Mutating a Minibinder Against an IS5 Family Transposase

The binder covers a largely hydrophobic surface on an IS5 family transposase from Alphaproteobacteria, centred on the helix at the end of the target sequence. The binder itself has 66 residues and three helices.

Target sequence: MLGSSWSWSKDGVWDRLFVAMADDPDSEYIMIDSTIVRAHQHAAGKKRGSEARAIGRSRGGLTTKIHAVVDALGNPLRFILSPGQASDYTQAEALITDLPAESVLGDKGYDSKAFRDAIALQDAVAVIPPRKTSPQVACDFALYCERNLVERFFPKIKHFRRIATRYEQTPRAFMSMLALVSAFIWIK

Starting binder: MSEKEKELYKLLEEKLEEAKGKSDIEILDIAEELGREAKEMGLLSKKKMKGYINMVRSQKKYIKKQ

Backbone model:
Amino acid sequence: MLGSSWSWSKDGVWDRLFVAMADDPDSEYIMIDSTIVRAHQHAAGKKRGSEARAIGRSRGGLTTKIHAVVDALGNPLRFILSPGQASDYTQAEALITDLPAESVLGDKGYDSKAFRDAIALQDAVAVIPPRKTSPQVACDFALYCERNLVERFFPKIKHFRRIATRYEQTPRAFMSMLALVSAFIWIK
Amino acid sequence: MSEKEKELYKLLEEKLEEAKGKSDIEILDIAEELGREAKEMGLLSKKKMKGYINMVRSQKKYIKKQ
């Protein structure tokens, strides 16, 4: 395909996507991570979970997974929602599409060939430890470890009860709640 | 938490309570209001407030295009 455009509407991402671009994003590196929050039965409605609502059902209850990409300062750049049991890497490529960065940092849950290829295609370096069962590729553990001290986004927003437990029936309404509390990160 | 963080936390808890049961757009309207209030209270700089509100408005545009 000629060009580099990516249509947010082609894959239904709009319903699960939030874009929180900083005015002057740090291009040195970005970090992707995910967390699970509980979903109240009110959020699930009659179906008790679905891909369209980004709610998963398990023995432990109803959950939503929040996938986030943050800059080196911990400022959120994007969010995508999925059912709680979805693998971490399922939304990783969409998270970083068209974000400028020299390096993309992630834990071993993001170790996939497809994602490493997507990072390289954007002229960035993957800083992701390989899984035991994967081909052993080089990882800049010094960079990875040096950034362990960056305060993580998720602990800050999970302090809010309405984020730690999702009550909103639609992914967009919950995403709007995430947008609202993101101001807590921007206080600097 | 610093005093600014405590004030913003308190304001956010109030806005989250206001947002209960609201639609995606209504919650984003509350977020714009929060951005302006936080700047007026000295909790966000003018530059930070503008960035936050631009982010919120961008999401509103995407929702309305659905």

Every structure and binding outcome here is predicted by computation, and none is measured. Each step mutates the incumbent, the best binder so far, and is compared with it. Mutated residues are always the binder's, and the partners they touch are the target's.

Step 1. The mutations are D24W, I27W, L44E and M55I. In helix 2, Asp24 touches target Arg172 and Ser176, and Ile27 touches Ala173, Ser176 and Met177. Loop residue Leu44 covers Trp186 and Ile187, while Met55 in helix 3 meets target Phe18 and Ala20. The variant is far inferior by the score. No reliable complex emerges, perhaps because the tryptophans crowd the interface and glutamate puts charge against nonpolar groups.

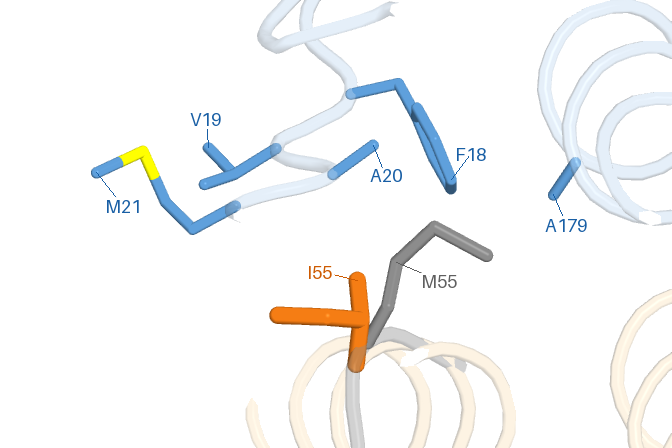
M55I near target Phe18, Ala20 and Ala179, with the old side chain gray, the new one orange and target residues blue. Dashes in these pictures mark polar contacts in a single prediction; the text follows the consensus of the predictions, so the two can differ.

Step 2. K4R and L8H alter helix 1, where Lys4 grazes target Ile187 and Leu8 rests on Phe184 and Ile187. The pair is predicted to weaken binding. Arg4 finds no lasting partner. His8 keeps both neighbours, but its polar ring probably suits them less well.

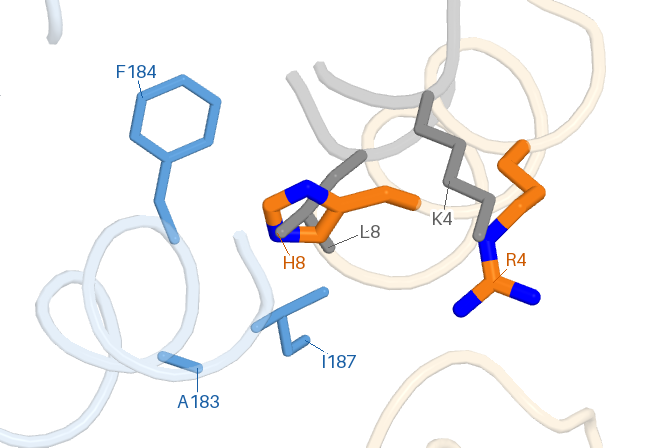
L8H and K4R with target Ala183, Phe184 and Ile187.

Step 3. M1H, Y9M, I27K and Y52F come together. Met1 touches target Phe184, Tyr9 meets His159 and Phe160, and Ile27 meets Ala173, Ser176 and Met177. Tyr52, in helix 3, lies against Ala183 and Trp186 and hydrogen-bonds to the backbone of Ala179 and Leu180. Predicted binding weakens greatly, leaving the binder's placement uncertain. Burying a lysine or removing the Tyr52 hydroxyl could be responsible.

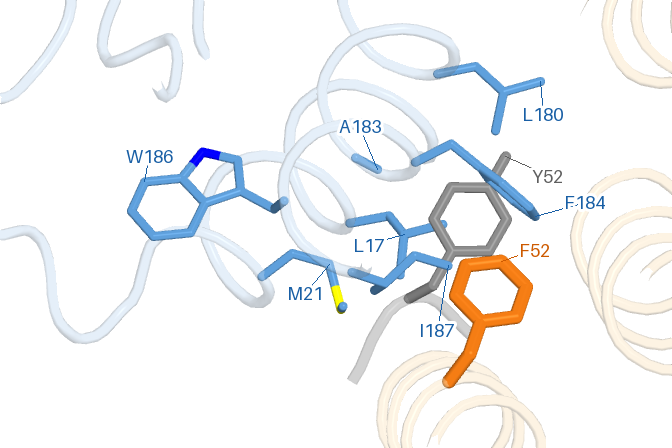
Y52F among target Leu180, Ala183 and Trp186.

Step 4. D24E lengthens the acid beside target Arg172 and Ser176, and Y62L replaces a helix 3 ring resting on target Trp14. By the score, the result is far inferior. Glu24 keeps the aspartate's contacts and Leu62 meets target Arg78, so the contacts do not explain a loss this large.

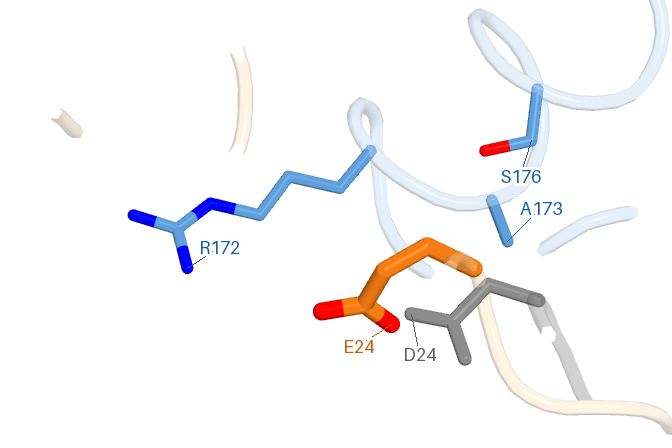
D24E beside target Arg172, Ala173 and Ser176.

Step 5. This step combines E7K, D24L, L44F and K48R. Glu7 has no regular partner, Asp24 meets target Arg172 and Ser176, Leu44 covers Trp186 and Ile187, and Lys48 brushes Trp186 and Lys188. Binding is predicted to weaken sharply, with no dependable pose. Leucine may suit the polar surroundings of position 24 poorly, and Phe44 may be too bulky.

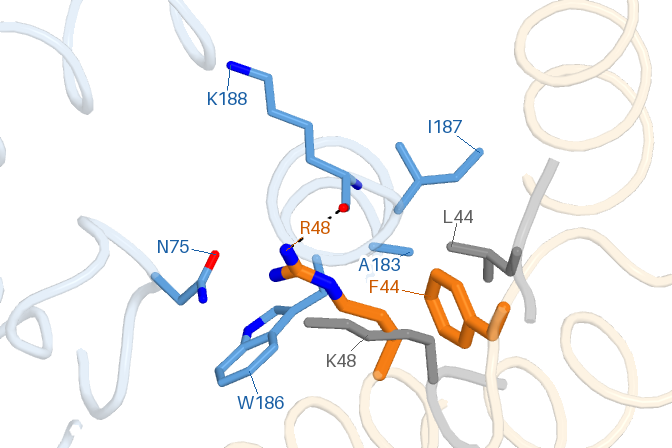
K48R and L44F near target Trp186, Ile187 and Lys188.

Step 6. The mutations are L8F, K15R, D24S and Q59N. Leu8 rests on target Phe184 and Ile187, Lys15 on Leu180, and Asp24 on Arg172. Gln59 touches target Phe18 and hydrogen-bonds to the Leu17 backbone. The variant is superior by the score and becomes the incumbent. Phe8 adds target Ala183 to its contacts, Ser24 keeps Arg172 and a backbone hydrogen bond with Ser176, and Arg15 and Asn59 make only glancing contact. Binder Tyr9 gains a hydrogen bond to His159. Fuller hydrophobic packing by Phe8 is a plausible cause, although no mutation is isolated.

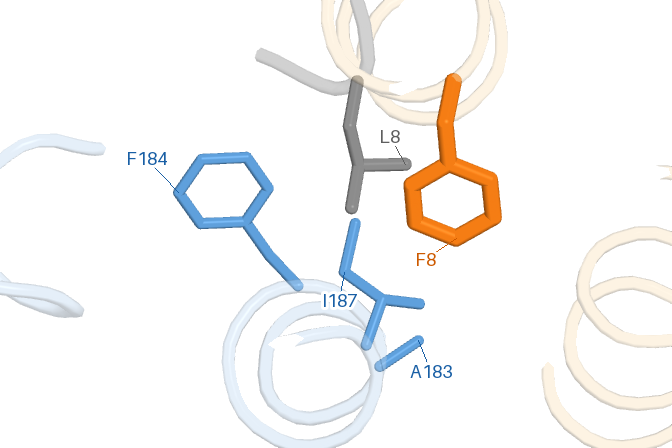
L8F against target Ala183, Phe184 and Ile187.

Step 7. M1K, R15F, G51D and I63Q span the binder. Met1 touches target Phe184 and Ile63 touches Arg172, while Arg15 and Gly51 graze Leu180 and Trp186 respectively. This set is far inferior by the score and cannot be placed reliably. New charges beside two aromatic rings may be costly.

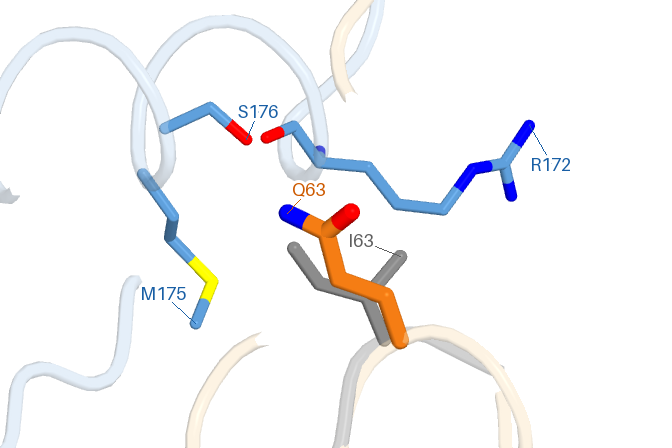
I63Q near target Arg172, Met175 and Ser176.

Step 8. Next come S24V, L44I, Y52F and I63Y. Ser24 and Ile63 both touch target Arg172, Leu44 covers Trp186 and Ile187, and Tyr52 hydrogen-bonds to the Ala179 backbone. The mutations are predicted to weaken binding severely. No clear pose remains, and the missing hydroxyls at 24 and 52 are among the possible causes.

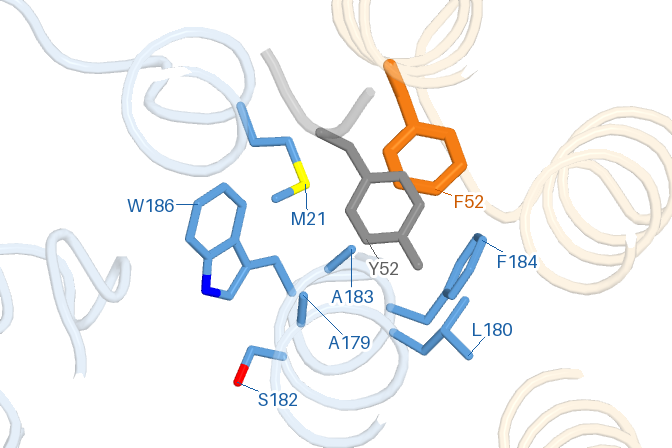
Y52F with target Ala179, Ser182, Ala183 and Trp186.

Step 9. L12E and L43Q replace two leucines. Leu12, in helix 1, sits among target Phe160, Leu180, Val181 and Phe184, and loop residue Leu43 touches Ile187. The score rates the pair far inferior, and no convincing complex forms. Burying a carboxylate in that hydrophobic cluster is the likeliest problem, though Gln43 may contribute.

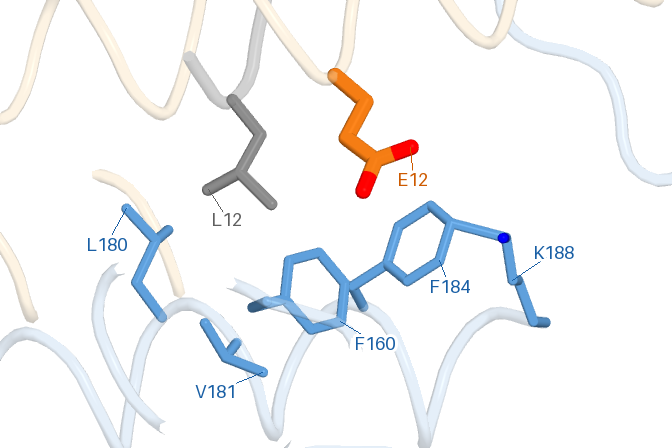
L12E among target Phe160, Leu180, Val181 and Phe184.

Step 10. S24V and Y52F now appear by themselves. Ser24 meets target Arg172 and Ser176, while Tyr52 bonds to Ala179 and lies against Ser182, Ala183 and Trp186. Predicted binding is much weaker, with no settled pose. These two mutations therefore suffice without the others of step 8. Either valine's branching or the loss of tyrosine's hydrogen bond could be at fault.

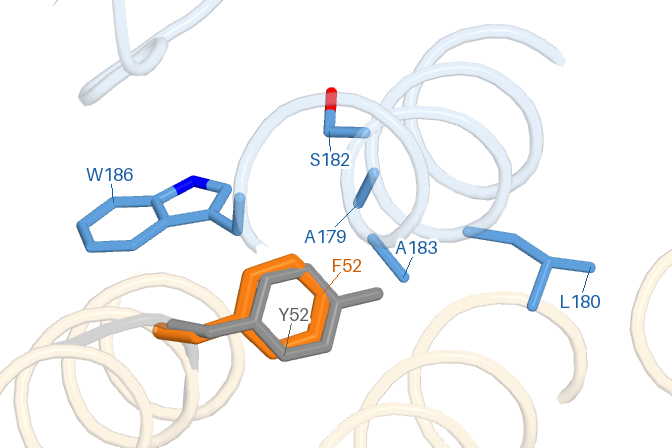
Y52F beside target Ala179, Leu180 and Trp186.

Step 11. F8W enlarges the ring on target Ala183, Phe184 and Ile187, and I63L reshapes the side chain on Arg172. The variant is far inferior by the score. Both residues keep their partners and Leu63 adds a backbone hydrogen bond with Arg172, but binder Tyr9 and Leu34 lose packing on His159 and Ala183 respectively. Tryptophan may disturb its neighbours, though the contacts explain the size of the loss poorly.

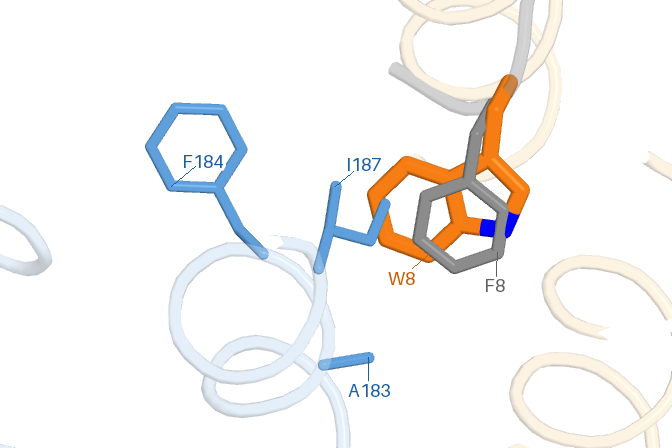
F8W against target Ala183, Phe184 and Ile187.

Step 12. F8L, L16I, L43A and Y52R are combined. Phe8 and Leu43 share target Ile187, Leu16 touches Phe160, Leu180 and Val181, and Tyr52 bonds to Ala179. Binding is predicted to weaken greatly, and the pose is unresolved. Smaller side chains at 8 and 43 probably leave gaps, while arginine brings charge to a mostly nonpolar site.

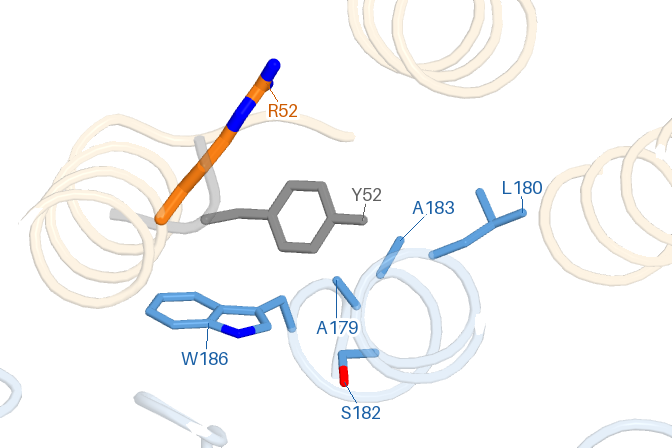
Y52R near target Ala179, Ala183 and Trp186.

Step 13. K47D and Y62L alter helix 3, where Lys47 grazes target Asp23 and Tyr62 now rests on Met175. The score is essentially unchanged, and the incumbent stays. Neither new residue holds a contact, suggesting that both old ones are dispensable here. That casts suspicion on D24E in step 4, although the background differs.

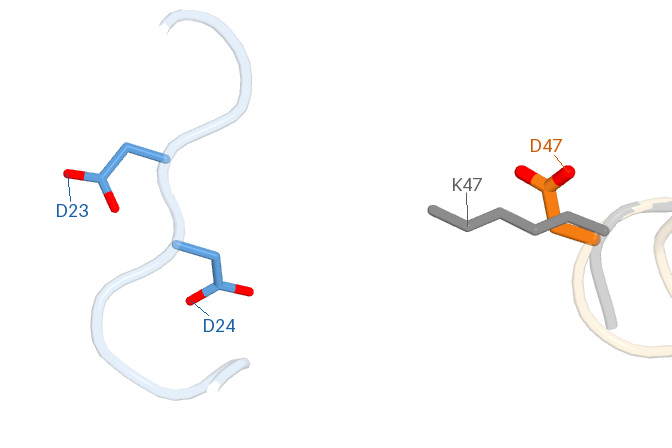
K47D near the target's Asp23 and Asp24.

Step 14. N59Q restores the original glutamine, and Q66M changes the last residue. Asn59 only brushes target Phe79 and Met175, as Gln66 does Arg172. The pair is predicted to strengthen binding and is carried forward. Gln59 lies against Phe79 and hydrogen-bonds to its backbone. Met66 covers Pro171, Arg172 and Met175, with a backbone hydrogen bond to Arg172, and binder Tyr62 gains Ile80. Longer reach at 59 and nonpolar packing at 66 may together secure the end of helix 3.

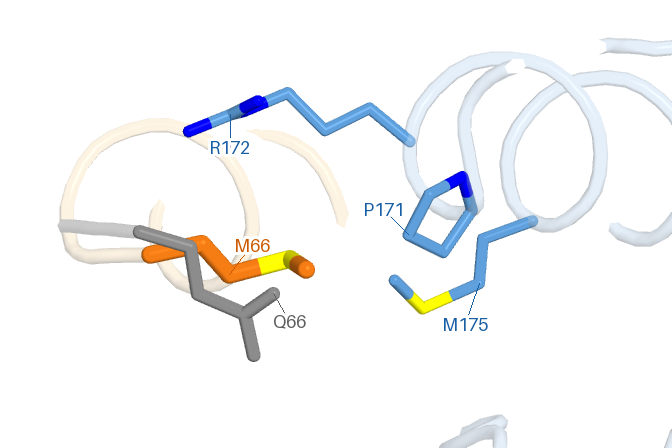
Q66M with target Pro171, Arg172 and Met175.

Step 15. The mutations are Y9L, G51W, Y52R and Q59W. Tyr9, Tyr52 and Gln59 hydrogen-bond to target His159, Ala179 and Phe79 respectively, and Gly51 skims Trp186. By the score the variant is far inferior, and it lacks a trustworthy pose. Replacing those bonding groups while adding two bulky rings probably spoils the fit.

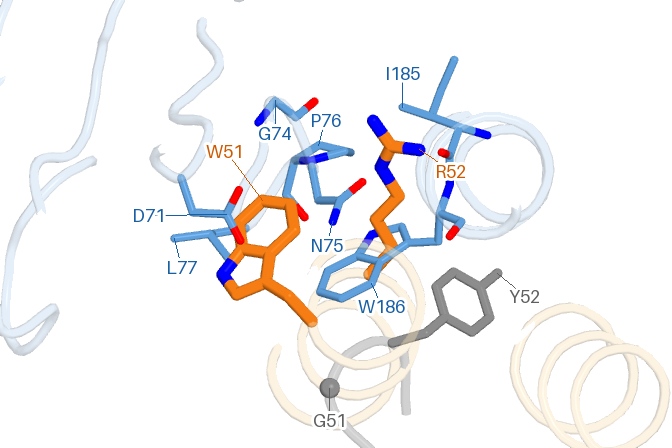
Y52R and G51W near target Pro76, Leu77 and Trp186.

Step 16. S24E, L44I, K48T and M55F follow. Ser24 meets target Arg172 and Ser176, Leu44 covers Trp186 and Ile187, Lys48 bonds to the Trp186 backbone, and Met55 touches Leu77 and Ala179. The result is inferior by the score. Glu24 keeps its partners and Phe55 also reaches Pro76, Phe79, Ser182 and Trp186. However, Ile44 leaves Trp186, Thr48 loses the hydrogen bond and binder Gln59 loses its Phe79 packing, which may outweigh the gains.

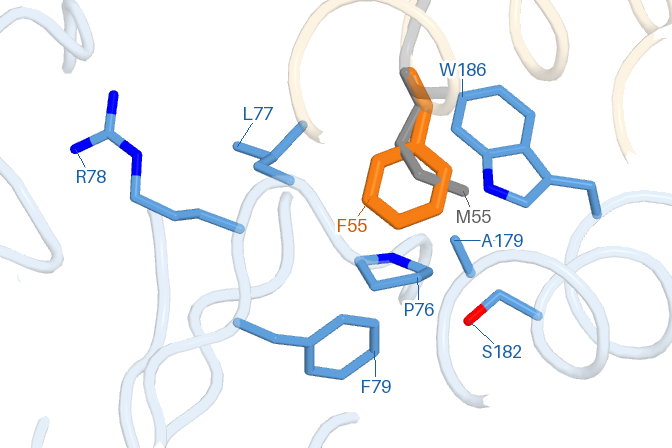
M55F among target Pro76, Leu77, Phe79 and Trp186.

Step 17. This step makes Y9F, R15V, K20E and L34I. Tyr9 bonds to target His159, Arg15 grazes Leu180, Lys20 lies against the similarly charged Arg162, and Leu34 touches Ala183. Predicted binding weakens sharply. The binder shifts, Glu20 forms a salt bridge with Arg162, and Val15 and Ile34 meet Leu180. Phe9 still packs but lacks the hydrogen bond. That loss or the shift may cost more than the salt bridge supplies.

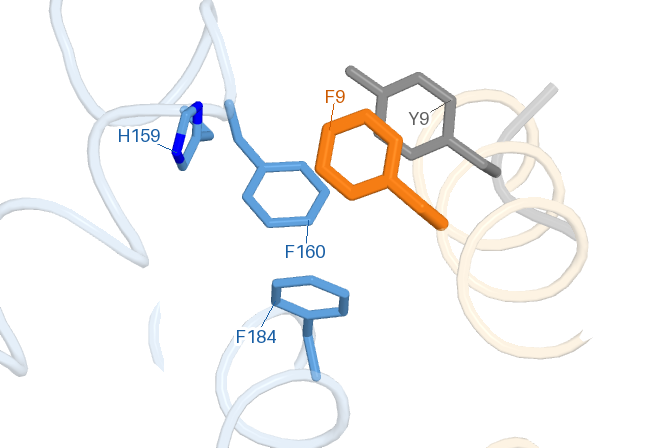
Y9F beside target His159, Phe160 and Phe184.

Step 18. L16V, S24D, M55Y and Q59F come together. Leu16 touches target Phe160, Leu180 and Val181, Ser24 meets Arg172, Met55 rests on Leu77 and Ala179, and Gln59 bonds to Phe79. The variant is inferior by the score. Asp24 forms a salt bridge with Arg172, and both new rings reach target Phe18. Val16 loses Phe160 and Val181, however, and Phe59 lacks the hydrogen bond, which plausibly tips the balance.

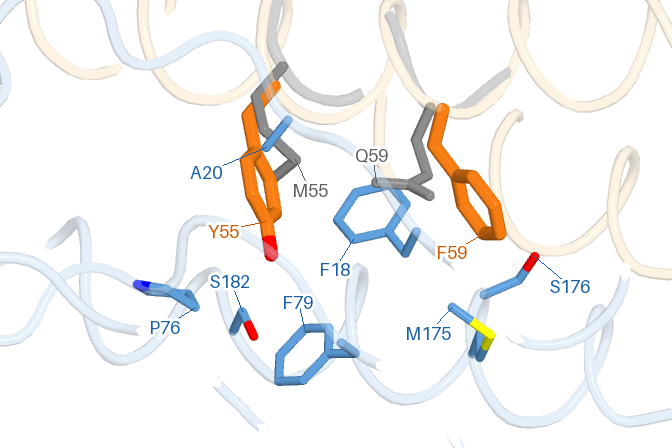
M55Y and Q59F near target Phe18, Pro76, Phe79 and Met175.

The best design overall comes from step 14. It differs from the start by L8F, K15R, D24S and Q66M, is superior to it by the score, and has a confidently predicted interface.

Final binder: MSEKEKEFYKLLEERLEEAKGKSSIEILDIAEELGREAKEMGLLSKKKMKGYINMVRSQKKYIKKM

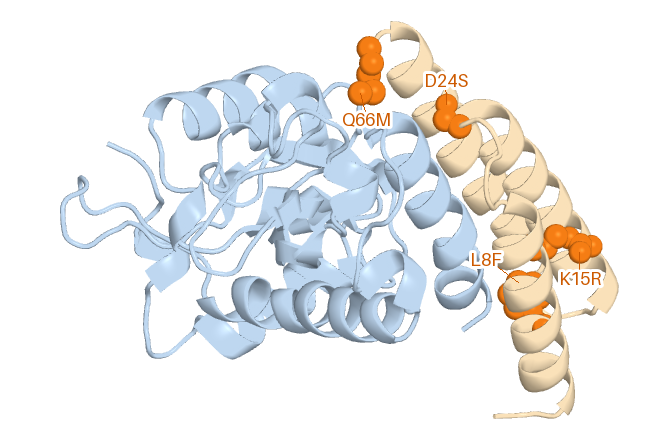
The final complex, with the target pale blue, the binder pale orange and side chains that differ from the start as orange spheres.

The predictions favor hydrophobic cover over target Phe160, Leu180, Phe184, Trp186 and Ile187, supplied by binder Phe8, Leu12, Leu16, Ile27, Leu43 and Leu44. Around that core they favor hydrogen-bonding side chains: Tyr9 for target His159, and Lys48, Tyr52 and Gln59 for the target backbone. A small serine at binder position 24 and methionine at 66 appear to suit the area around target Arg172. Because mutations come in groups, these individual preferences remain inferences. The predictions disfavor variants that put charge in the core, introduce tryptophan or replace Tyr9 or Tyr52, even when they offer a new salt bridge elsewhere.